The target is a histidine kinase from Aliidiomarina, and the sequence used here may represent a single domain of it. The binding site is almost entirely helical and mixes hydrophobic side chains with polar and charged ones. The binder is a nanobody (VHH) of 116 residues.

Target sequence: MTFINKFESLDKELLSQYHELLGEEGLTQSLDTFARLMPEYIAELERFAQAQQDDDFRRQAHKVKGGCRSLGFARLGALMQYLEKDHWQWSEVPALIADARQWLAEDQETARQWLKAKS

Starting binder sequence: EVQLVESGGGLVQAGGSLRLSCAASGSNEEIYAVGWYRQAPGKQRVVVASIISLMPPFYSNSVKGRFTISRDNAKNTVYLQMNSLKPEDTAVYYCWLISEGAKTYWGQGTQVTVSS

Computed backbone of the complex, before any changes:
């Protein structure tokens, strides 16, 4: 878990490219869509964890990882890679899911402030 | 290095349909986003449609409801289905792709001409 704290919260180079390609409106729509989808994706991850369904849990972590990395949510992506690929105990997972929810809220706010500063 | 090749452009009457394809080759890099721009003569490029990862597509208001973007990940191919075409859709259409490492690639473009 400590190594994930070395990741920047956001990949701002990637966000800058989306800003150039999609404009402010397109990137705002992408961030809005991300905000609507990610809580449900994390809730599904939590449901698999409660049932201790390892294969389903790791597949869901892979799905969340892809969404996070592709929109520049770097530390969330790193957390999901840890959950997908690493060796951990089920007793650790509730705290890691709580971290994911907290970082989702914090990093979305950071991304929107960054976009506001661009305009 | 990724190479993008568009196809499917041509001449069509207003109200007609065309399907554009964009085949990506050359690298196993993770693809973060794909999309289409168009540029009409004497005008700036404008976004048409895009897909970021597994998120629902984005469409510009001028094409929403008429155009559909899709991708076939097994073939590394992006499609743009264009229905109910209008003369104002006449442009060169470019596909683009962003891969991991924030690298952006562009196709060479395919001409779409819609006659009234």
């Amino acid at each position: 878990m400590t190594f994930i704290n070395k990741f920047e919260s956001l990949d701002k180079e990637l966000l800058s490219q989306y800003h150039e390609l999609l404009g402010e409106e397109g990137l705002t729509q992408s961030l809005d869509t991300f905000a609507r989808l990610m809580p449900e994706y994390i809730a599904e991850l939590e449901r698999f964890a409660q049932a201790q369904q390892d294969d389903d849990f790791r597949r869901q972590a892979h799905k969340v990882k892809g969404g996070c990395r592709s929109l520049g949510f770097a530390r969330l992506g790193a957390l999901m890679q840890y959950l997908e690929k690493d060796h951990w105990q089920w007793s650790e997972v509730p705290a890691l899911i709580a971290d994911a929810r907290q970082w989702l809220a914090e990093d979305q706010e950071t991304a929107r402030q960054w976009l506001k500063a661009k305009s | 290095e990724v190479q993008l090749v568009e196809s499917g452009g041509g001449l069509v009457q207003a109200g007609g349909s065309l399907r554009l394809s964009c085949a990506a080759s050359g690298s196993n890099e993770e693809i973060y986003a794909v999309g289409w721009y168009r540029q009409a003569p004497g005008k700036q490029r404008v976004v048409v449609a895009s897909i970021i990862s597994l998120m629902p597509p984005f469409y510009s208001n001028s094409v929403k409801g008429r155009f559909t973007i899709s991708r076939d990940n097994a073939k590394n191919t992006v499609y743009l289905q264009m229905n109910s075409l209008k003369p104002e859709d006449t442009a060169v259409y470019y596909c683009w792709l962003i891969s991991e490492g924030a690298k952006t690639y562009w196709g060479q473009g395919t001409q779409v001409t819609v006659s009234s």

Residues are numbered sequentially along each chain, not by an antibody scheme. All structures and binding effects described here are predicted by computation, and none is measured in the laboratory. Each trial is built on and compared with the parent sequence, the best design up to that point.

Trial 1 mutates binder Ile52 to Thr in CDR2, and Ala102 to Arg and Thr104 to Ile in CDR3. Ile52 lies against target Tyr18, Ser70 and Leu71, Ala102 touches target Glu13 and Leu14, and Thr104 hydrogen-bonds to target Gln17. The variant should bind less tightly than the parent sequence and is discarded. Arg102 forms salt bridges with target Asp11 and Glu13, but Thr52 retains only Tyr18, and Ile104 trades its hydrogen bond for contact with target Gln17 and Leu21. The losses may outweigh the new charge pairing, although no single mutation can be blamed from this trial.

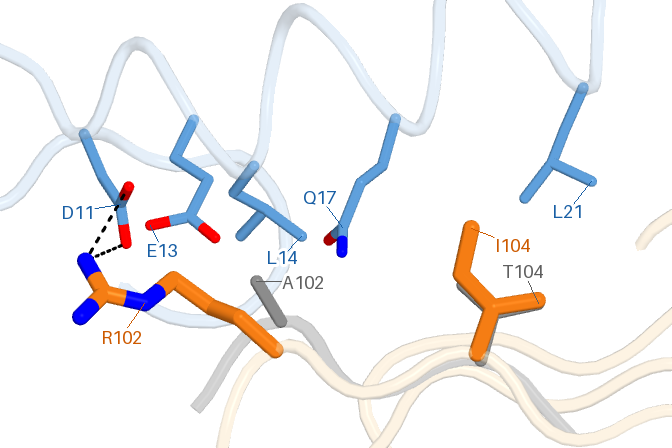
Ala102 to Arg and Thr104 to Ile near target Asp11, Glu13, Leu14, Gln17 and Leu21, with old side chains in gray, new ones in orange and target residues in blue. Throughout, dashed lines are the polar contacts of just the one model drawn; the text goes by what most predictions agree on, which may be fewer bonds.

Trial 2 changes binder Tyr32 to Thr, Ser53 to Met and Trp96 to Ser. Tyr32, in CDR1, contacts target Leu14, Arg69 and Ser70. Ser53 hydrogen-bonds to the backbone of target Gly66, and Trp96, in CDR3, covers target Leu21 and Leu22. Affinity is estimated to be far lower, and the parent sequence stands. Thr32 gains a hydrogen bond to target Tyr18, but Met53 only grazes Ser70 and Ser96 hardly reaches Leu21. Removing both aromatic rings probably uncovers much of the hydrophobic surface.

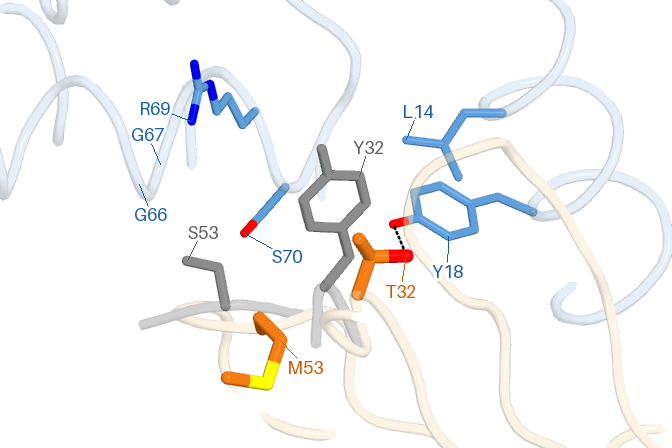
Tyr32 to Thr and Ser53 to Met, with target Leu14, Tyr18, Gly66, Gly67, Arg69 and Ser70.

Trial 3 tests binder Ile52 to Thr alone, at the position facing target Tyr18, Ser70 and Leu71. Predicted recognition of the target is poorer, so the mutation is dropped. Thr52 again keeps Tyr18 and loses the other contacts. A shorter, more polar side chain appears to fill this largely hydrophobic space less well, which could account for the result of trial 1.

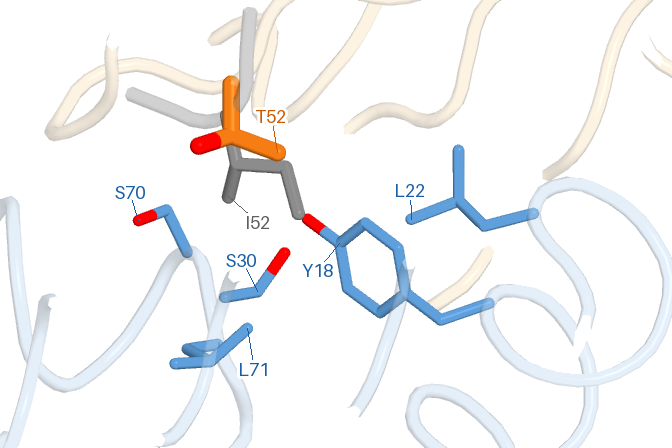
Ile52 to Thr, with target Tyr18, Leu22, Ser30, Ser70 and Leu71.

Trial 4 mutates binder Pro56, a CDR2 residue resting on target Thr33, to His. The mutation is likely a wash and is not retained. His56 touches the same threonine, and small contact gains by its loop neighbors bring no evident benefit. The loop apparently does not need proline's rigidity here.

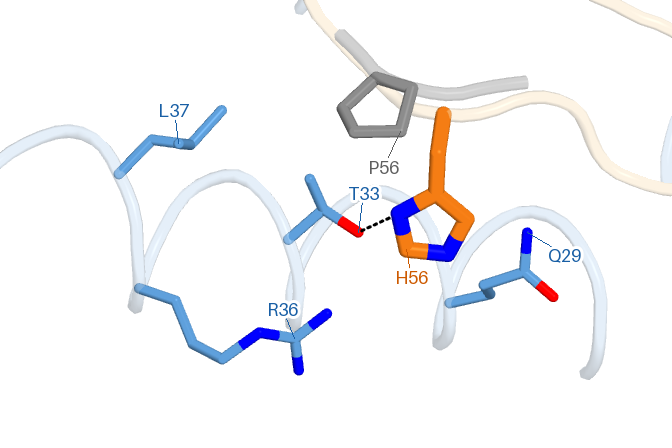
Pro56 to His, with target Gln29, Thr33, Arg36 and Leu37.

Trial 5 combines binder Ile52 to Thr, Ser53 to Leu and Pro57 to Ile. In the parent sequence, Ile52 meets target Tyr18, Ser70 and Leu71, Ser53 bonds to the target Gly66 backbone, and Pro57 just brushes target Gln29. The modelled complex shows impaired binding, and the variant is set aside. Thr52 makes only marginal contacts, Leu53 leans on Ser70 without the Gly66 bond, and Ile57 has no lasting partner. Since Thr52 alone gives a similar result, the effect of the other mutations is unclear.

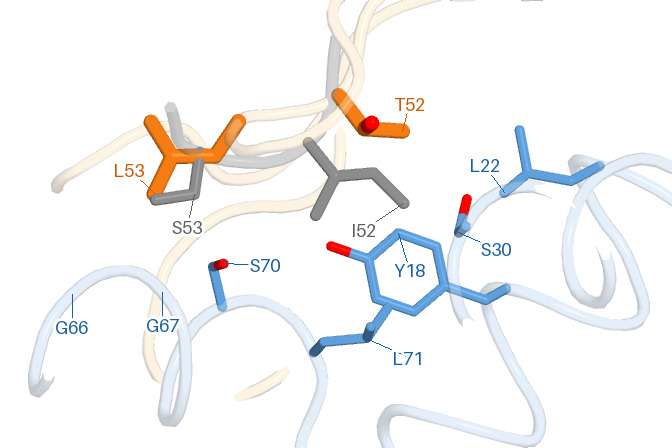
Ile52 to Thr and Ser53 to Leu, with target Tyr18, Ser30, Gly66, Ser70 and Leu71.

Trial 6 changes binder Ser53 to Ala, removing the hydroxyl from the residue that bonds to target Gly66. The binder is predicted to hold the target about as firmly, and the parent sequence is kept. Ala53 sits only lightly against target Gly66 and Ser70. The hydrogen bond seems to add little, perhaps because water serves these polar groups equally well.

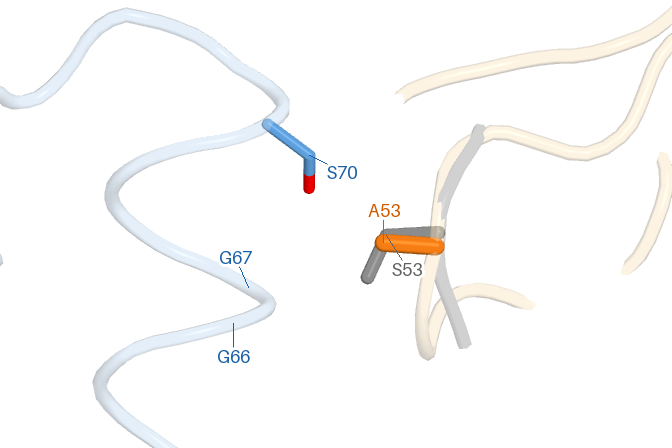
Ser53 to Ala, with target Gly66, Gly67 and Ser70.

Trial 7 mutates binder Ala33 to Ser, Ile98 to Leu and Thr104 to Val. Ala33 in CDR1 touches target Tyr18, Ile98 in CDR3 lies against target Tyr18 and Leu21, and Thr104 bonds to target Gln17. The variant should bind about as well as the parent sequence and is not adopted. Ser33 adds a hydrogen bond to Tyr18, Leu98 keeps the old contacts while reaching target Leu14 and Gln17, and Val104 rests on Gln17 and Leu21. These conservative exchanges probably preserve the hydrophobic coverage.

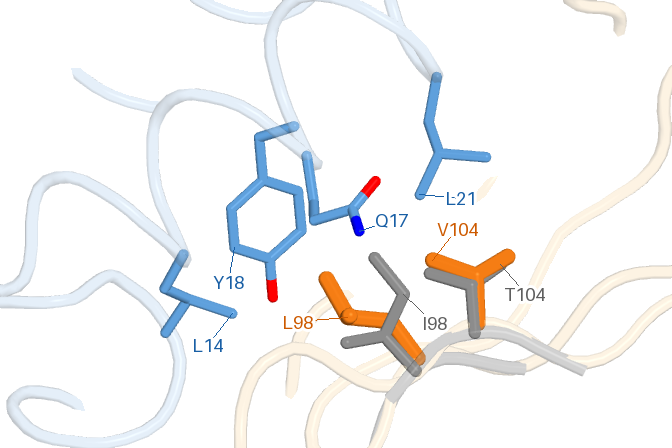
Ile98 to Leu and Thr104 to Val, with target Leu14, Gln17, Tyr18 and Leu21.

Trial 8 changes binder Ala33 to Gly, Ile52 to Val and Ala102 to Ser. Ala33 and Ile52 both contact target Tyr18, with Ile52 extending to Ser70 and Leu71, while Ala102 adjoins target Glu13 and Leu14. Estimated affinity is close to that of the parent sequence, which remains in place. Gly33 nearly loses Tyr18, Val52 touches Tyr18 and target Leu22, and Ser102 keeps the alanine's contacts. Valine resembles threonine in shape, so its tolerance here hints that polarity matters more than length at position 52, though the accompanying mutations could compensate.

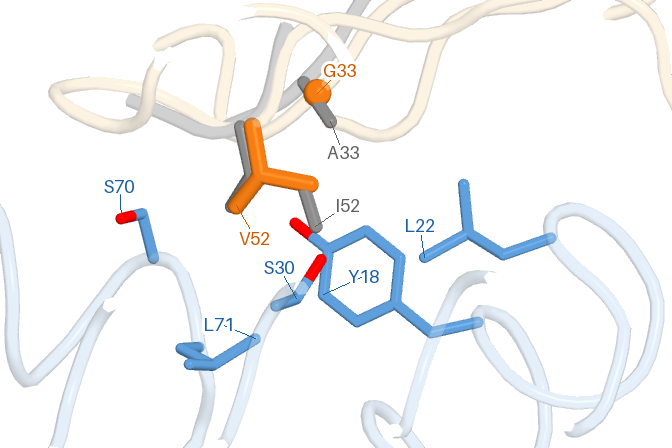
Ile52 to Val and Ala33 to Gly, with target Tyr18, Leu22, Ser30, Ser70 and Leu71.

Trial 9 combines binder Ile52 to Thr, Met55 to Gly and Ala102 to Arg. Ile52 occupies the space beside target Tyr18 and Leu71, Met55 in CDR2 contacts target Ser30 and Thr33, and Ala102 touches target Glu13 and Leu14. Predicted recognition is about equal to that of the parent sequence, and the variant is not carried forward. Thr52 and Gly55 make only slight contact, while Arg102 pairs with target Asp11 and Glu13. Something apparently offsets the cost of Thr52. The salt bridges are a candidate, but the arginine did not suffice in trial 1, and a more flexible CDR2 may contribute.

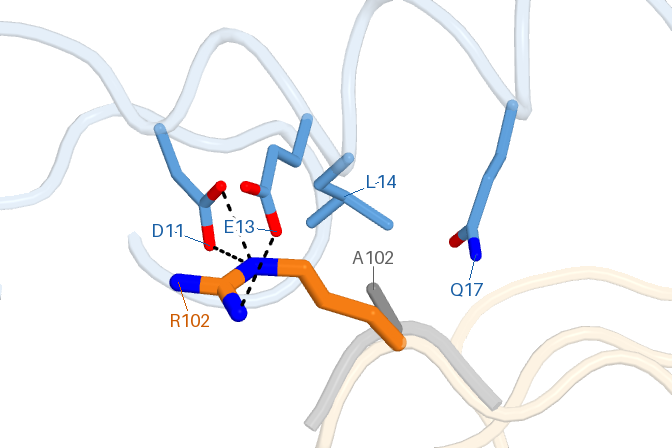
Ala102 to Arg, with target Asp11, Glu13, Leu14 and Gln17.

Trial 10 mutates binder Glu100, a CDR3 residue salt-bridged to target Arg69, to Gln. The change is likely neutral for binding and is not kept. Gln100 is left with only a glancing contact to the arginine. The salt bridge seems dispensable, possibly because binder Glu30 also pairs with Arg69.

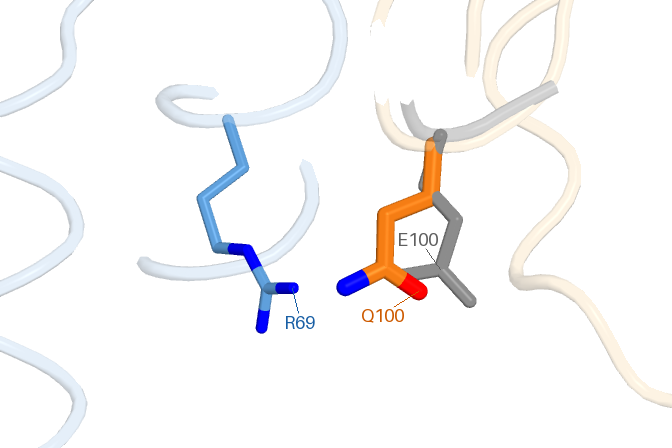
Glu100 to Gln, with target Arg69.

Trial 11 changes binder Ile98, which lies against target Tyr18 and Leu21, to Pro. The modelled complex shows severely impaired binding, and the mutation is rejected. Pro98 touches target Leu14, Gln17 and Tyr18 but loses Leu21, and binder Tyr32 loses target Leu14. Proline restricts the backbone and lacks an amide hydrogen, so it may distort CDR3 as well as uncover Leu21.

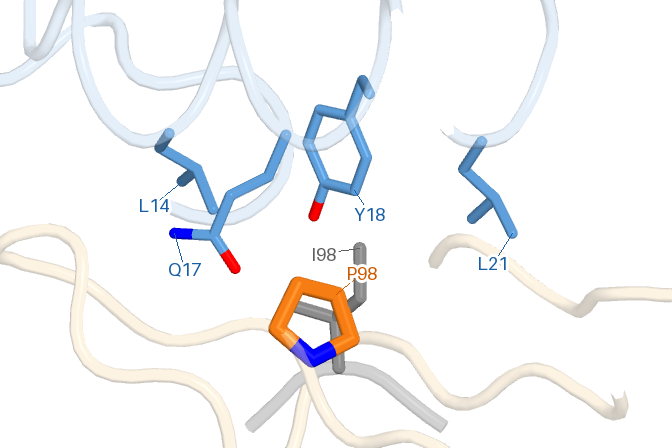
Ile98 to Pro, with target Leu14, Gln17, Tyr18 and Leu21.

Trial 12 mutates binder Tyr32 to Thr, Met55 to Glu and Ile98 to Phe. On the target, Tyr32 spans Leu14, Arg69 and Ser70, Met55 meets Ser30 and Thr33, and Ile98 covers Tyr18 and Leu21. The binder is expected to hold the target much less firmly, so the parent sequence stays. Thr32 keeps only Ser70, Glu55 keeps only Thr33, and Phe98 contacts Leu14 in place of Tyr18 and Leu21. Any of the three could contribute, and Thr32 is shared with trial 2.

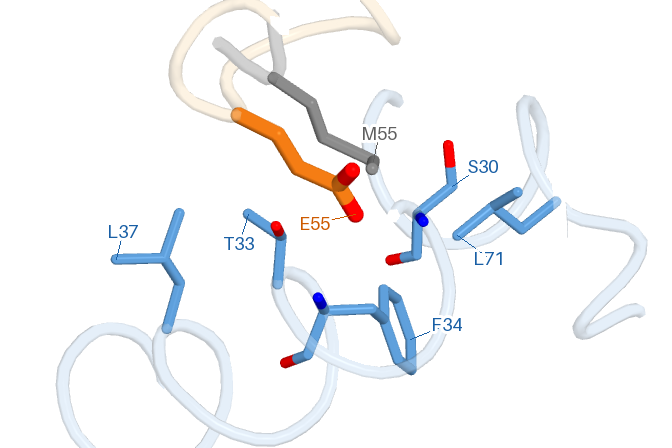
Met55 to Glu, with target Ser30, Thr33, Phe34, Leu37 and Leu71.

Trial 13 changes only binder Tyr32, the neighbor of target Leu14, Arg69 and Ser70, to Val. The variant should bind far less tightly than the parent sequence and is discarded. Val32 reaches Ser70 alone. Hydrophobicity is evidently not enough, and the length and flat face of the ring are probably needed to bridge Leu14 and Arg69. This fits both trials containing Thr32.

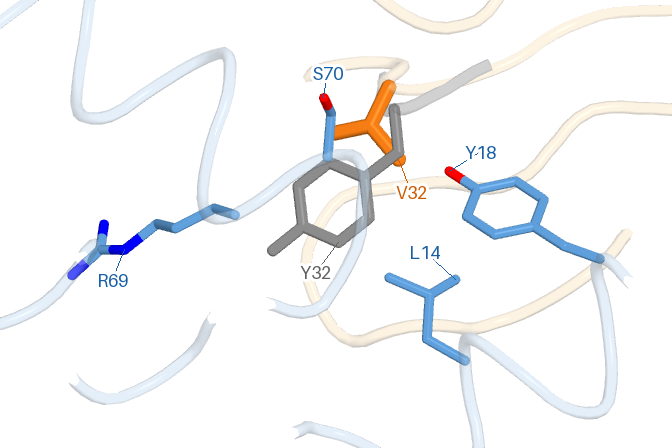
Tyr32 to Val, with target Leu14, Tyr18, Arg69 and Ser70.

Trial 14 combines binder Ser53 to Leu, Pro57 to Ile and Thr104 to Ile. Ser53 and Thr104 hydrogen-bond to target Gly66 and Gln17, respectively, and Pro57 skims target Gln29. Affinity is estimated to be lower, and the parent sequence is retained. Leu53 presses against target Gly66 and Ser70 and bonds to Ser70 through its backbone, Ile57 remains peripheral, and Ile104 contacts Gln17 and Leu21. The contacts do not explain the decline, since both lost hydrogen bonds were spared without clear cost in trials 6 and 7. Crowding at position 53 or loss of Pro57's rigidity is possible.

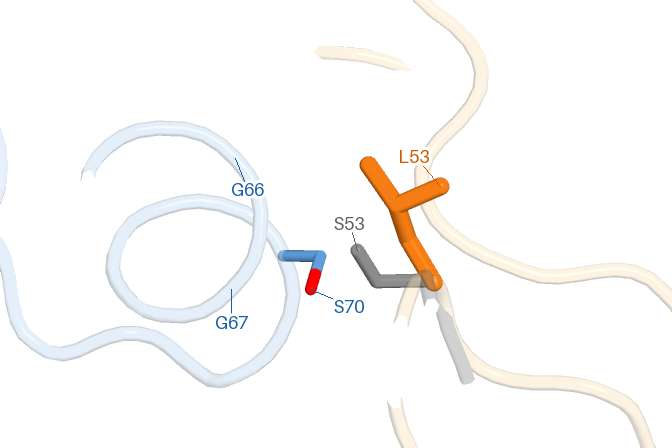
Ser53 to Leu, with target Gly66, Gly67 and Ser70.

Trial 15 mutates binder Ala102, beside target Glu13 and Leu14, to Gln. Predicted recognition matches that of the parent sequence, and the mutation is not adopted. Gln102 hydrogen-bonds to target Asp11 and keeps both the Leu14 contact and the position's backbone bond to target Gln17. This site appears to accept a longer side chain, but a neutral polar contact brings little.

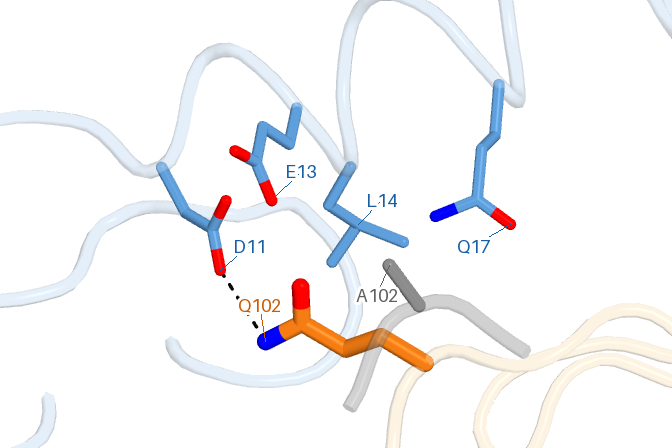
Ala102 to Gln, with target Asp11, Glu13, Leu14 and Gln17.

Trial 16 changes binder Pro56, which touches target Thr33, to Ile. The mutation is likely an improvement, and the variant becomes the parent sequence. Ile56 fits against target Ser30, Thr33 and Phe34, while binder Met55 moves from Ser30 and Thr33 to target Leu37, Tyr41 and Gly67. The branched side chain and the shifted methionine probably bury more hydrophobic surface. Histidine gave no predicted gain here, so simply removing proline is an unlikely explanation.

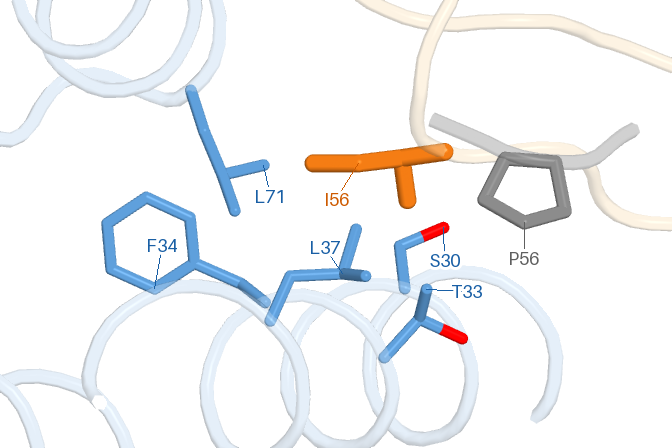
Pro56 to Ile, with target Ser30, Thr33, Phe34, Leu37 and Leu71.

Trial 17 adds binder Ser53 to Ala, Leu54 to Gly and Ala102 to Arg to the Ile56 design. In this parent sequence, Ser53 bonds to the backbone of target Gly66 and Gly67, Leu54 has no stable target contact, and Ala102 touches target Glu13 and Leu14. The modelled complex shows improved binding, and all three mutations are carried forward. Ala53 makes only light contact, Gly54 still has no steady partner, and Arg102 forms salt bridges with target Asp11 and Glu13 while keeping the backbone bond to Gln17. Charge pairing may help, and glycine may relax CDR2, but neither is tested alone.

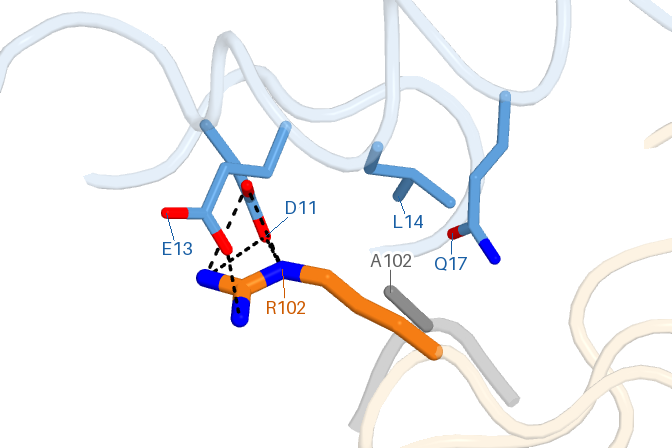
Ala102 to Arg in the Ile56 design, with target Asp11, Glu13, Leu14 and Gln17.

The best design overall is that of trial 17, carrying Ser53 to Ala, Leu54 to Gly, Pro56 to Ile and Ala102 to Arg. It is predicted to bind far better than the starting design, and its interface is modelled with confidence.

Final binder sequence: EVQLVESGGGLVQAGGSLRLSCAASGSNEEIYAVGWYRQAPGKQRVVVASIIAGMIPFYSNSVKGRFTISRDNAKNTVYLQMNSLKPEDTAVYYCWLISEGRKTYWGQGTQVTVSS

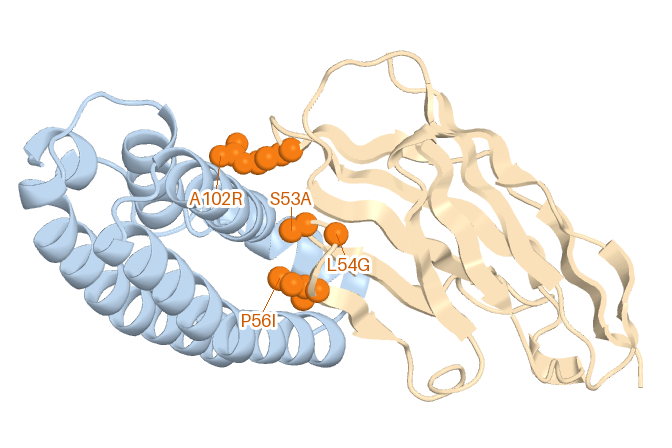
The final complex, with the target in pale blue, the binder in pale orange and side chains that differ from the start as orange spheres.

The predictions favor a binder that covers this target's hydrophobic helical surface. The clearest preferences are for tyrosine at binder position 32, spanning target Leu14 and Arg69, and for aliphatic side chains at positions 52 and 98 around target Tyr18 and Leu21. Isoleucine suits both, while Val52 and Leu98 are tolerated in combinations. Binder Trp96, Tyr37 and Trp106 also cover target Leu21, though none is varied alone. In CDR2, isoleucine at position 56 is favored against target Phe34, with binder Met55 reaching target Leu37 and Tyr41.

Polar contacts appear more negotiable. The binder's Ser53 hydrogen bond and Glu100 salt bridge can each be lost with little predicted cost, while arginine at position 102 complements target Asp11 and Glu13 and is plausibly helpful. The predictions argue against a small residue at binder position 32, proline at 98 and, in most settings, threonine at 52. More tentatively, they disfavor bulky side chains at 53 and isoleucine at 57 or 104, which are tested only alongside other mutations.